Q: The target is a TfoX/Sxy family protein from a Thermoleophilia bacterium: MSPGTGAPEGMRNIGPTTAKWLTEVGIDSPERLRRVGAAEAYRMIKAWRPWDVTLILLWALEGAINDIDWIDVSPERRLELRREVDEVEPD

The starting minibinder is: SDEEIAKVMLEDIAKDIKKLWPKLSPEKRKRLIELIKKYKEKLSRVKSYKEFFRVIREFLRELNDIIKDNL

The predicted pose of the binder on its target:
Amino acid sequence: MSPGTGAPEGMRNIGPTTAKWLTEVGIDSPERLRRVGAAEAYRMIKAWRPWDVTLILLWALEGAINDIDWIDVSPERRLELRREVDEVEPD
Amino acid sequence: SDEEIAKVMLEDIAKDIKKLWPKLSPEKRKRLIELIKKYKEKLSRVKSYKEFFRVIREFLRELNDIIKDNL
């Protein structure tokens, strides 16, 4: 099993686009993503791409950190995360 | 409450589909429309929020198969 080079390649839920976006904001390893956390990583990417990012990105980052599929992030946890990142933007 | 969570989840799914739509090929758009039709019918038959969340999880799995290259 080869560790990812550049972006957090090989992490669950992280496809080529997300890996590129993480690298662009300086999150270039699984350890850095875990340290930053899903909410902050999402906010960092959204600051550069406000119309491009989906809430699936937020679920994907959370799942990657916890090694679960983004689909399996609980409904309750999704609401918590959504509230954490949603402080300044209208719905 | 389960009702509030279910409503927010549906709103969030709709928001994400709107954002992804311009990025989808015509083939993927057709598959997504068919998927939405299938799950609207399945959701009309659920009798509890436990069933609702199970059906939504199934929907998200199939949605992921359509959109994963766009994520």
């Amino acid at each position: 099993m080869s560790p990812g080079t550049g972006a957090p390649e090989g992490m669950r839920n992280i496809g080529p686009t997300t890996a590129k976006w993480l690298t662009e904001v300086g999150i270039d390893s699984p350890e850095r993503l875990r340290r930053v956390g899903a909410a902050e990583a999402y906010r960092m990417i959204k600051a550069w791409r406000p119309w491009d990012v989906t809430l699936i990105l937020l679920w994907a980052l959370e799942g990657a950190i916890n090694d679960i599929d983004w689909i399996d992030v609980s409904p309750e946890r999704r609401l918590e995360l959504r509230r954490e990142v949603d402080e300044v933007e209208p719905d | 409450s389960d009702e509030e969570i279910a409503k927010v989840m549906l709103e969030d799914i709709a928001k994400d589909i709107k954002k992804l739509w311009p990025k989808l090929s015509p083939e993927k758009r057709k598959r997504l429309i068919e998927l939405i039709k299938k799950y609207k019918e399945k959701l009309s038959r659920v009798k509890s929020y436990k069933e609702f969340f199970r059906v939504i999880r199934e929907f998200l799995r199939e949605l992921n198969d359509i959109i994963k290259d766009n994520l």

A: All structures and outcomes here are computed predictions, and none is a measurement.

Q: The first step swaps binder leucine 60 to lysine. The leucine, in helix 3, rests against the target's Trp70 and Ile71. What happens?

A: The swap is predicted to diminish binding, so the starting design remains the baseline. Lys60 keeps both contacts but brings a positive charge near the target's Arg78, and repulsion is the likely cost. Binder helix 1 also loses some contact with the target's Pro75 and Glu76.

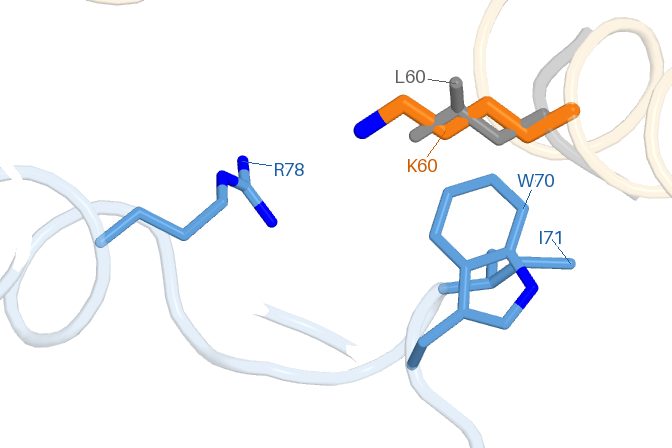
Binder leucine 60 (gray) to lysine (orange), with the target's Trp70, Ile71 and Arg78 in blue. Throughout, dashed lines are the polar contacts of just the one model drawn; the discussion ignores those that don't recur across predictions.

Q: What about leucine 71 to phenylalanine? This residue ends the binder's tail and touches the target's Ile56.

A: It is predicted to be tolerated, and the baseline stays. Phe71 only grazes the target's Gly15, Pro16 and Thr17, while binder Asn64 picks up the target's Ile71. The larger ring seems to find no snug site here.

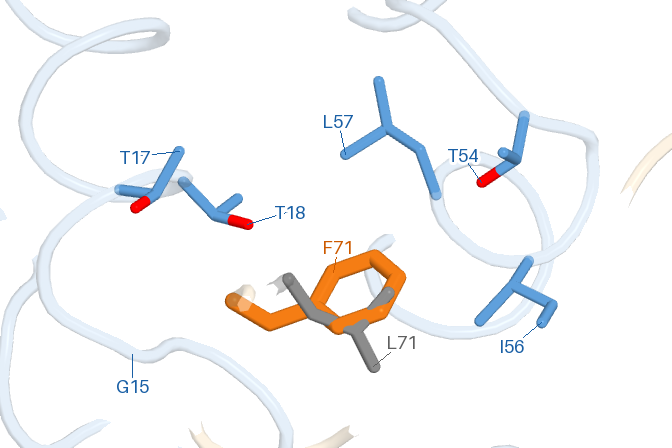
Leucine 71 to phenylalanine, with the target's Gly15, Thr17, Thr18 and Ile56.

Q: Suppose leucine 71 to phenylalanine comes with glutamate 4 to arginine. Glu4, in helix 1, forms a salt bridge with the target's Arg83.

A: Together they are predicted to boost binding, and both enter the baseline. Arg4 has no stable partner at this point. Phe71 lies against the target's Ile56, and its backbone hydrogen-bonds to Thr17 and Thr18. Since phenylalanine alone changes little, the swap at position 4 probably contributes, either by itself or in combination.

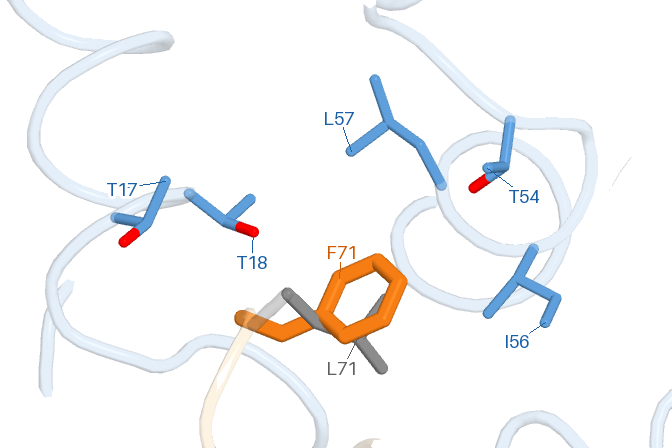
Leucine 71 to phenylalanine within the double swap, with the target's Thr17, Thr18 and Ile56.

Q: Next is aspartate 16 to asparagine, in helix 1. Asp16 nestles against the target's Thr54, Leu55 and Ile56, hydrogen-bonding to the backbone of the latter two.

A: This is predicted to be severely damaging and is dropped. Asn16 keeps the bond to the target's Leu55 and still touches Ile56, but no longer bonds to it. The binder's tail also loses its bonds to the target's Thr18. Leu55 and Ile56 begin a target helix, where exposed backbone NH groups probably favor a charged carboxylate over a neutral amide.

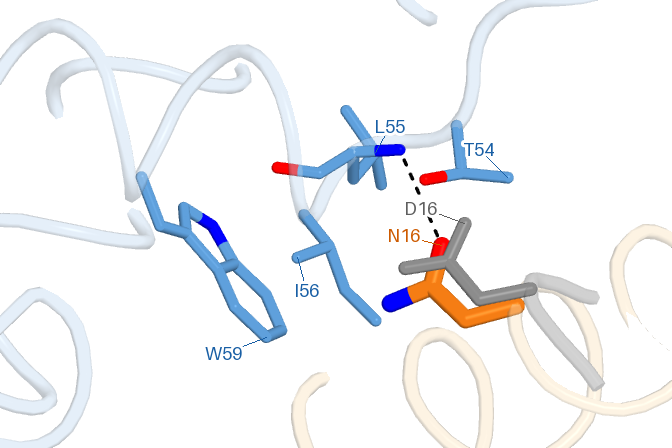
Aspartate 16 to asparagine, with the target's Thr54, Leu55, Ile56 and Trp59.

Q: And aspartate 65 to proline? Asp65 sits late in helix 3, with no lasting target contact.

A: Proline is predicted to be advantageous and joins the baseline. It has no steady contact either, but the tail rearranges. The backbone of binder Asp69 bonds to the target's Thr17, and Phe71 trades its backbone-to-backbone bonds for contact with the target's Ala60 and Trp70. Proline disrupts helices, so it may redirect the tail and help seat the ring.

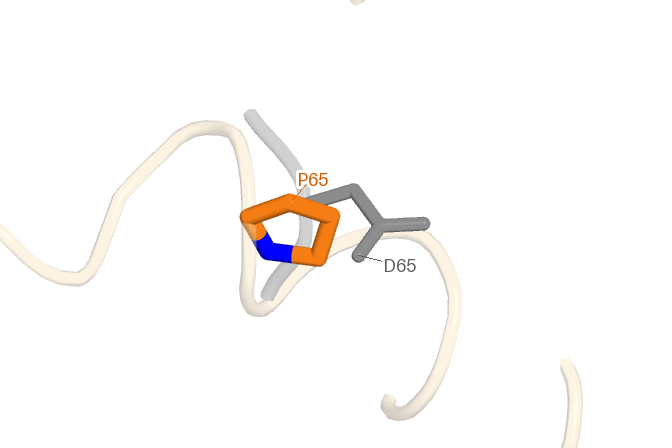
Aspartate 65 to proline, with no target residue near enough to be drawn.

Q: Leucine 20, in helix 1, leans on the target's Thr54. How does leucine 20 to isoleucine fare?

A: It is predicted to diminish binding, so leucine stays. Ile20 still meets Thr54, but the tail shifts, and Phe71 loses the target's Thr18 and Trp70. Branching next to the backbone may suit this helix less well, though the local contacts do not explain the loss.

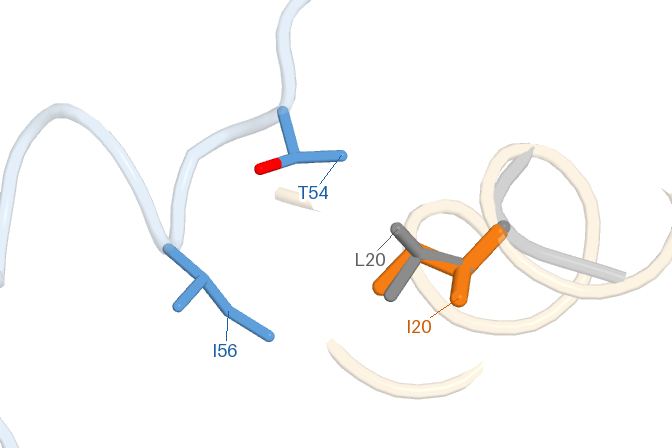
Leucine 20 to isoleucine, with the target's Thr54 and Ile56.

Q: What does leucine 60 to tryptophan do, where the leucine meets the target's Trp70 and Ile71?

A: Predicted binding is essentially unchanged, and the swap is not kept. Trp60 retains both neighbors and reaches the target's Arg78, while binder Ile67 meets the target's Ile56. There is apparently room for bulk but little reward for it.

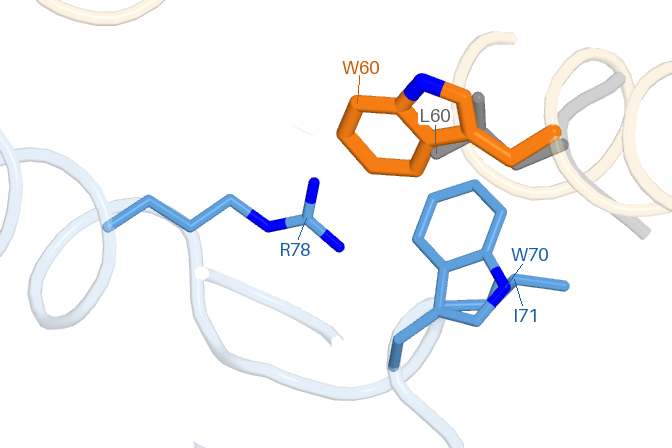
Leucine 60 to tryptophan, with the target's Trp70, Ile71 and Arg78.

Q: The next step is leucine 20 to threonine, again at the contact with the target's Thr54.

A: That is predicted to diminish binding sharply, and the baseline holds. Thr20 hardly reaches Thr54. Threonine branches like isoleucine but is smaller and more polar, so it probably adds lost nonpolar contact to an awkward shape.

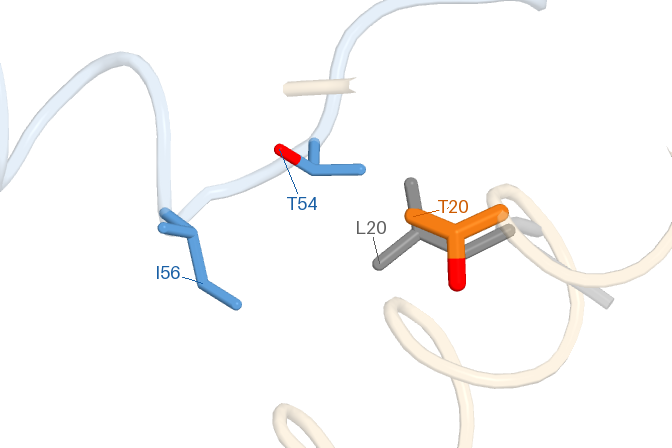
Leucine 20 to threonine, with the target's Thr54 and Ile56.

Q: How about leucine 60 to glutamate, at that same contact with the target's Trp70 and Ile71?

A: This swap is predicted to boost binding and is carried forward. Glu60 keeps both contacts and adds a salt bridge to the target's Arg78, while binder Ile67 settles against the target's Ile56. Tryptophan also brings that Ile67 contact, so charge best explains the series: positive loses, neutral bulk changes little and negative gains.

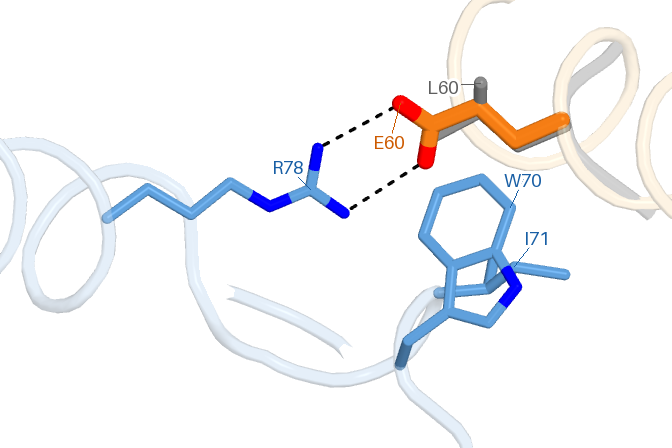
Leucine 60 to glutamate, with the target's Trp70, Ile71 and Arg78.

Q: In helix 1, Ile5 touches the target's Pro75, Glu76 and Leu79. What follows from isoleucine 5 to alanine?

A: Alanine is predicted to be tolerated, though the baseline keeps isoleucine. Ala5 reaches only Leu79, and binder Lys23 loses a salt bridge with the target's Asp52. The lost contacts seem to contribute little.

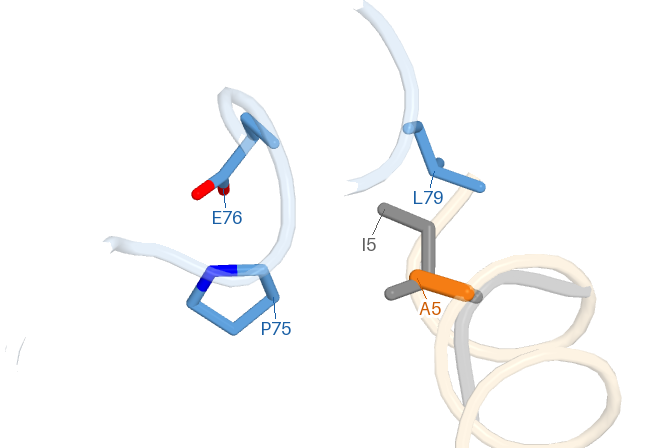
Isoleucine 5 to alanine, with the target's Pro75, Glu76 and Leu79.

Q: And arginine 4 to tyrosine? In the current baseline, Arg4 forms a salt bridge with the target's Asp91.

A: The predicted effect is neutral, so arginine remains. Tyr4 gives up the bridge and lies against the target's Leu79, perhaps exchanging one modest interaction for another.

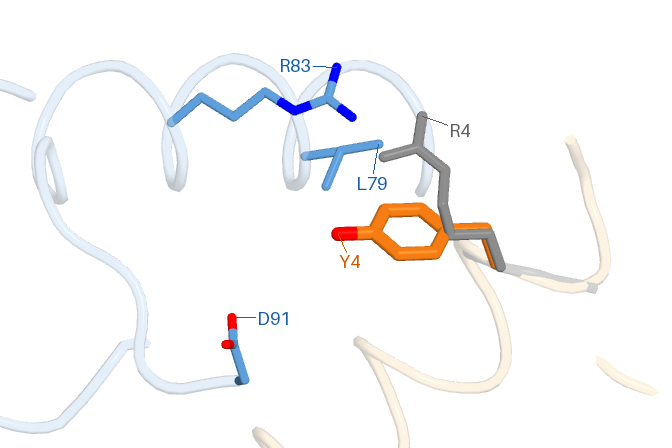
Arginine 4 to tyrosine, with the target's Leu79, Arg83 and Asp91.

Q: Then comes methionine 9 to aspartate. Met9, in helix 1, touches the target's Pro75.

A: Aspartate is predicted to be damaging and is discarded. Asp9 forms a salt bridge with the target's Arg78 but leaves Pro75. Binder Arg57 now lies near that same arginine, and binder Ile67 loses the target's Ile56. The bridge probably cannot repay the lost nonpolar contact and the crowding of positive charges.

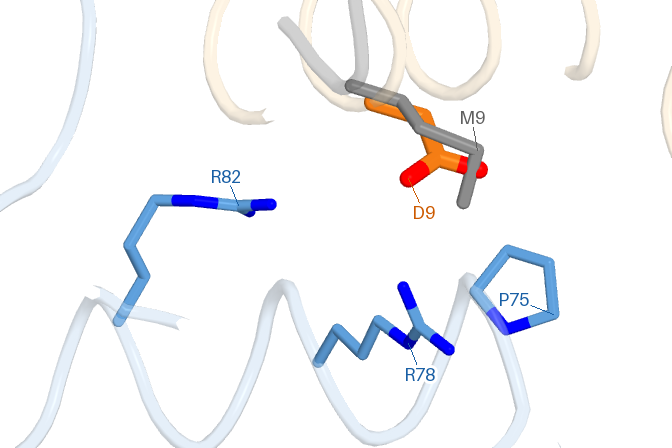
Methionine 9 to aspartate, with the target's Pro75, Arg78 and Arg82.

Q: What if arginine 4 to lysine comes with arginine 57 to lysine? Arg4 pairs with the target's Asp91, and Arg57, in helix 3, rests on the target's Ile71.

A: The pair is predicted to be tolerated, and neither is adopted. Lys4 pairs with the target's Glu89 instead, while Lys57 keeps Ile71 and bridges to the target's Asp72. Both swaps preserve charge, which may explain the similar result.

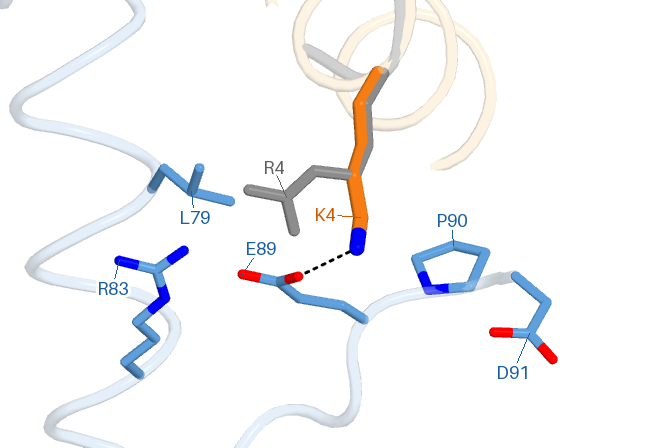
Arginine 4 to lysine, with the target's Leu79, Arg83, Glu89 and Asp91.

Q: Another step combines aspartate 16 to isoleucine with phenylalanine 53 to arginine. Asp16 bonds to the target's backbone at Leu55 and Ile56, and Phe53, in helix 3, touches the target's Pro75.

A: This combination is predicted to be highly damaging and is set aside. The binder cannot be placed reliably, so its new contacts are unknown. Isoleucine's side chain cannot hydrogen-bond, and arginine puts charge at a nonpolar contact. Either or both could be responsible.

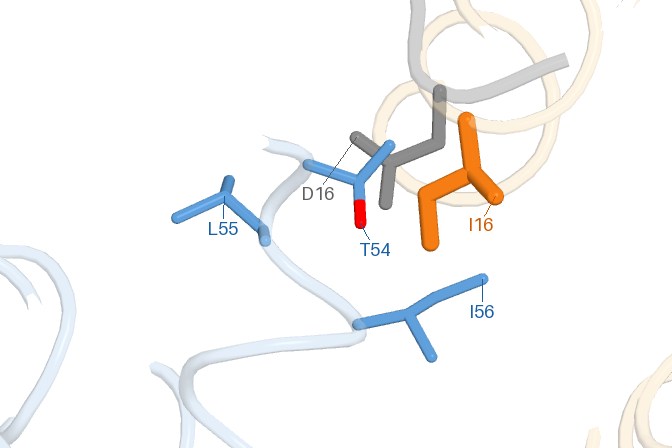
Aspartate 16 to isoleucine, overlaid on the baseline's pose, with the target's Thr54, Leu55 and Ile56.

Q: What about lysine 7 to arginine with asparagine 64 to histidine? Lys7, in helix 1, has no regular target partner, while Asn64, in helix 3, touches and hydrogen-bonds to the target's Trp70.

A: Binding is predicted to stay about level, and the baseline is unchanged. Arg7 finds no partner either. His64 keeps both interactions with Trp70, so it appears able to do the asparagine's job.

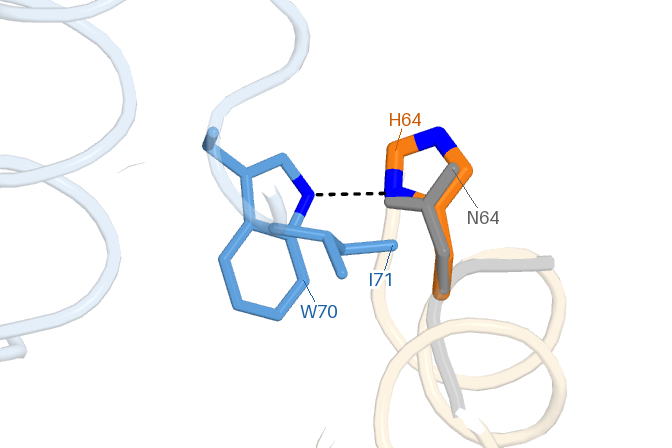
Asparagine 64 to histidine, with the target's Trp70 and Ile71.

Q: And aspartate 16 to phenylalanine, where the aspartate meets the target's Thr54, Leu55 and Ile56?

A: It is predicted to diminish binding greatly, so aspartate stays. Phe16 touches Thr54 and Ile56 but makes neither backbone hydrogen bond. Binder Lys19 and Arg57 gain contacts, while Ile67, Asp69 and Phe71 lose some. As with the other replacements here, the missing carboxylate is the likely cause.

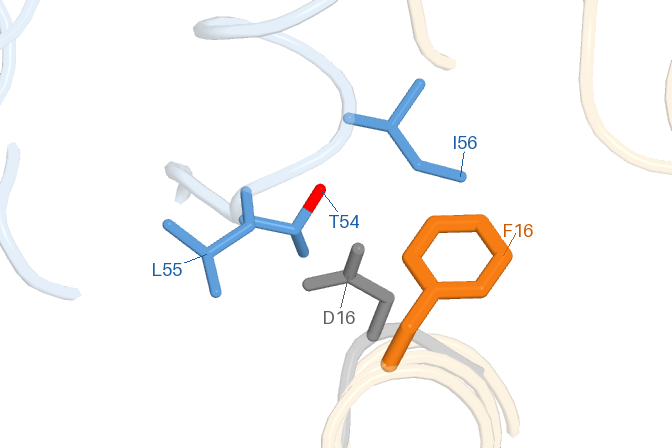
Aspartate 16 to phenylalanine, with the target's Thr54, Leu55 and Ile56.

Q: Which design comes out best overall?

A: The one carrying glutamate 4 to arginine, leucine 60 to glutamate, aspartate 65 to proline and leucine 71 to phenylalanine. It is predicted to bind far better than the start, with a confidently modelled interface: SDERIAKVMLEDIAKDIKKLWPKLSPEKRKRLIELIKKYKEKLSRVKSYKEFFRVIREFERELNPIIKDNF

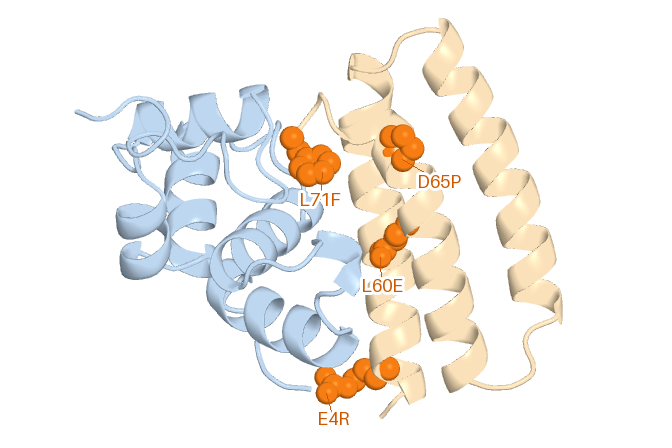
The final complex, with the target pale blue, the binder pale orange and the side chains that differ from the start as orange spheres.

Q: So what does this target want from a binder?

A: Above all, the predictions favor aspartate at binder position 16, accepting hydrogen bonds from the target's backbone at Leu55 and Ile56, with leucine at position 20 against the target's Thr54. At position 60 they favor glutamate, which lies along the target's Trp70 and Ile71 while pairing with Arg78. Proline at binder position 65 is also favored, apparently helping Phe71 settle among the target's Ile56, Ala60 and Trp70. At position 9, nonpolar methionine against the target's Pro75 is preferred to aspartate.

There is more freedom elsewhere in the binder. Position 4 accepts arginine, lysine or tyrosine, position 5 accepts alanine, and paired swaps suggest room for similar side chains at 7, 57 and 64. Binder Asp12 forms a salt bridge with the target's Arg82, but its importance is untested.

The predictions argue against replacing Asp16, even with asparagine, against isoleucine or threonine at position 20, and against a positive charge at position 60. Near the target's Arg78, they favor a salt bridge that preserves the existing nonpolar contacts over one that sacrifices them.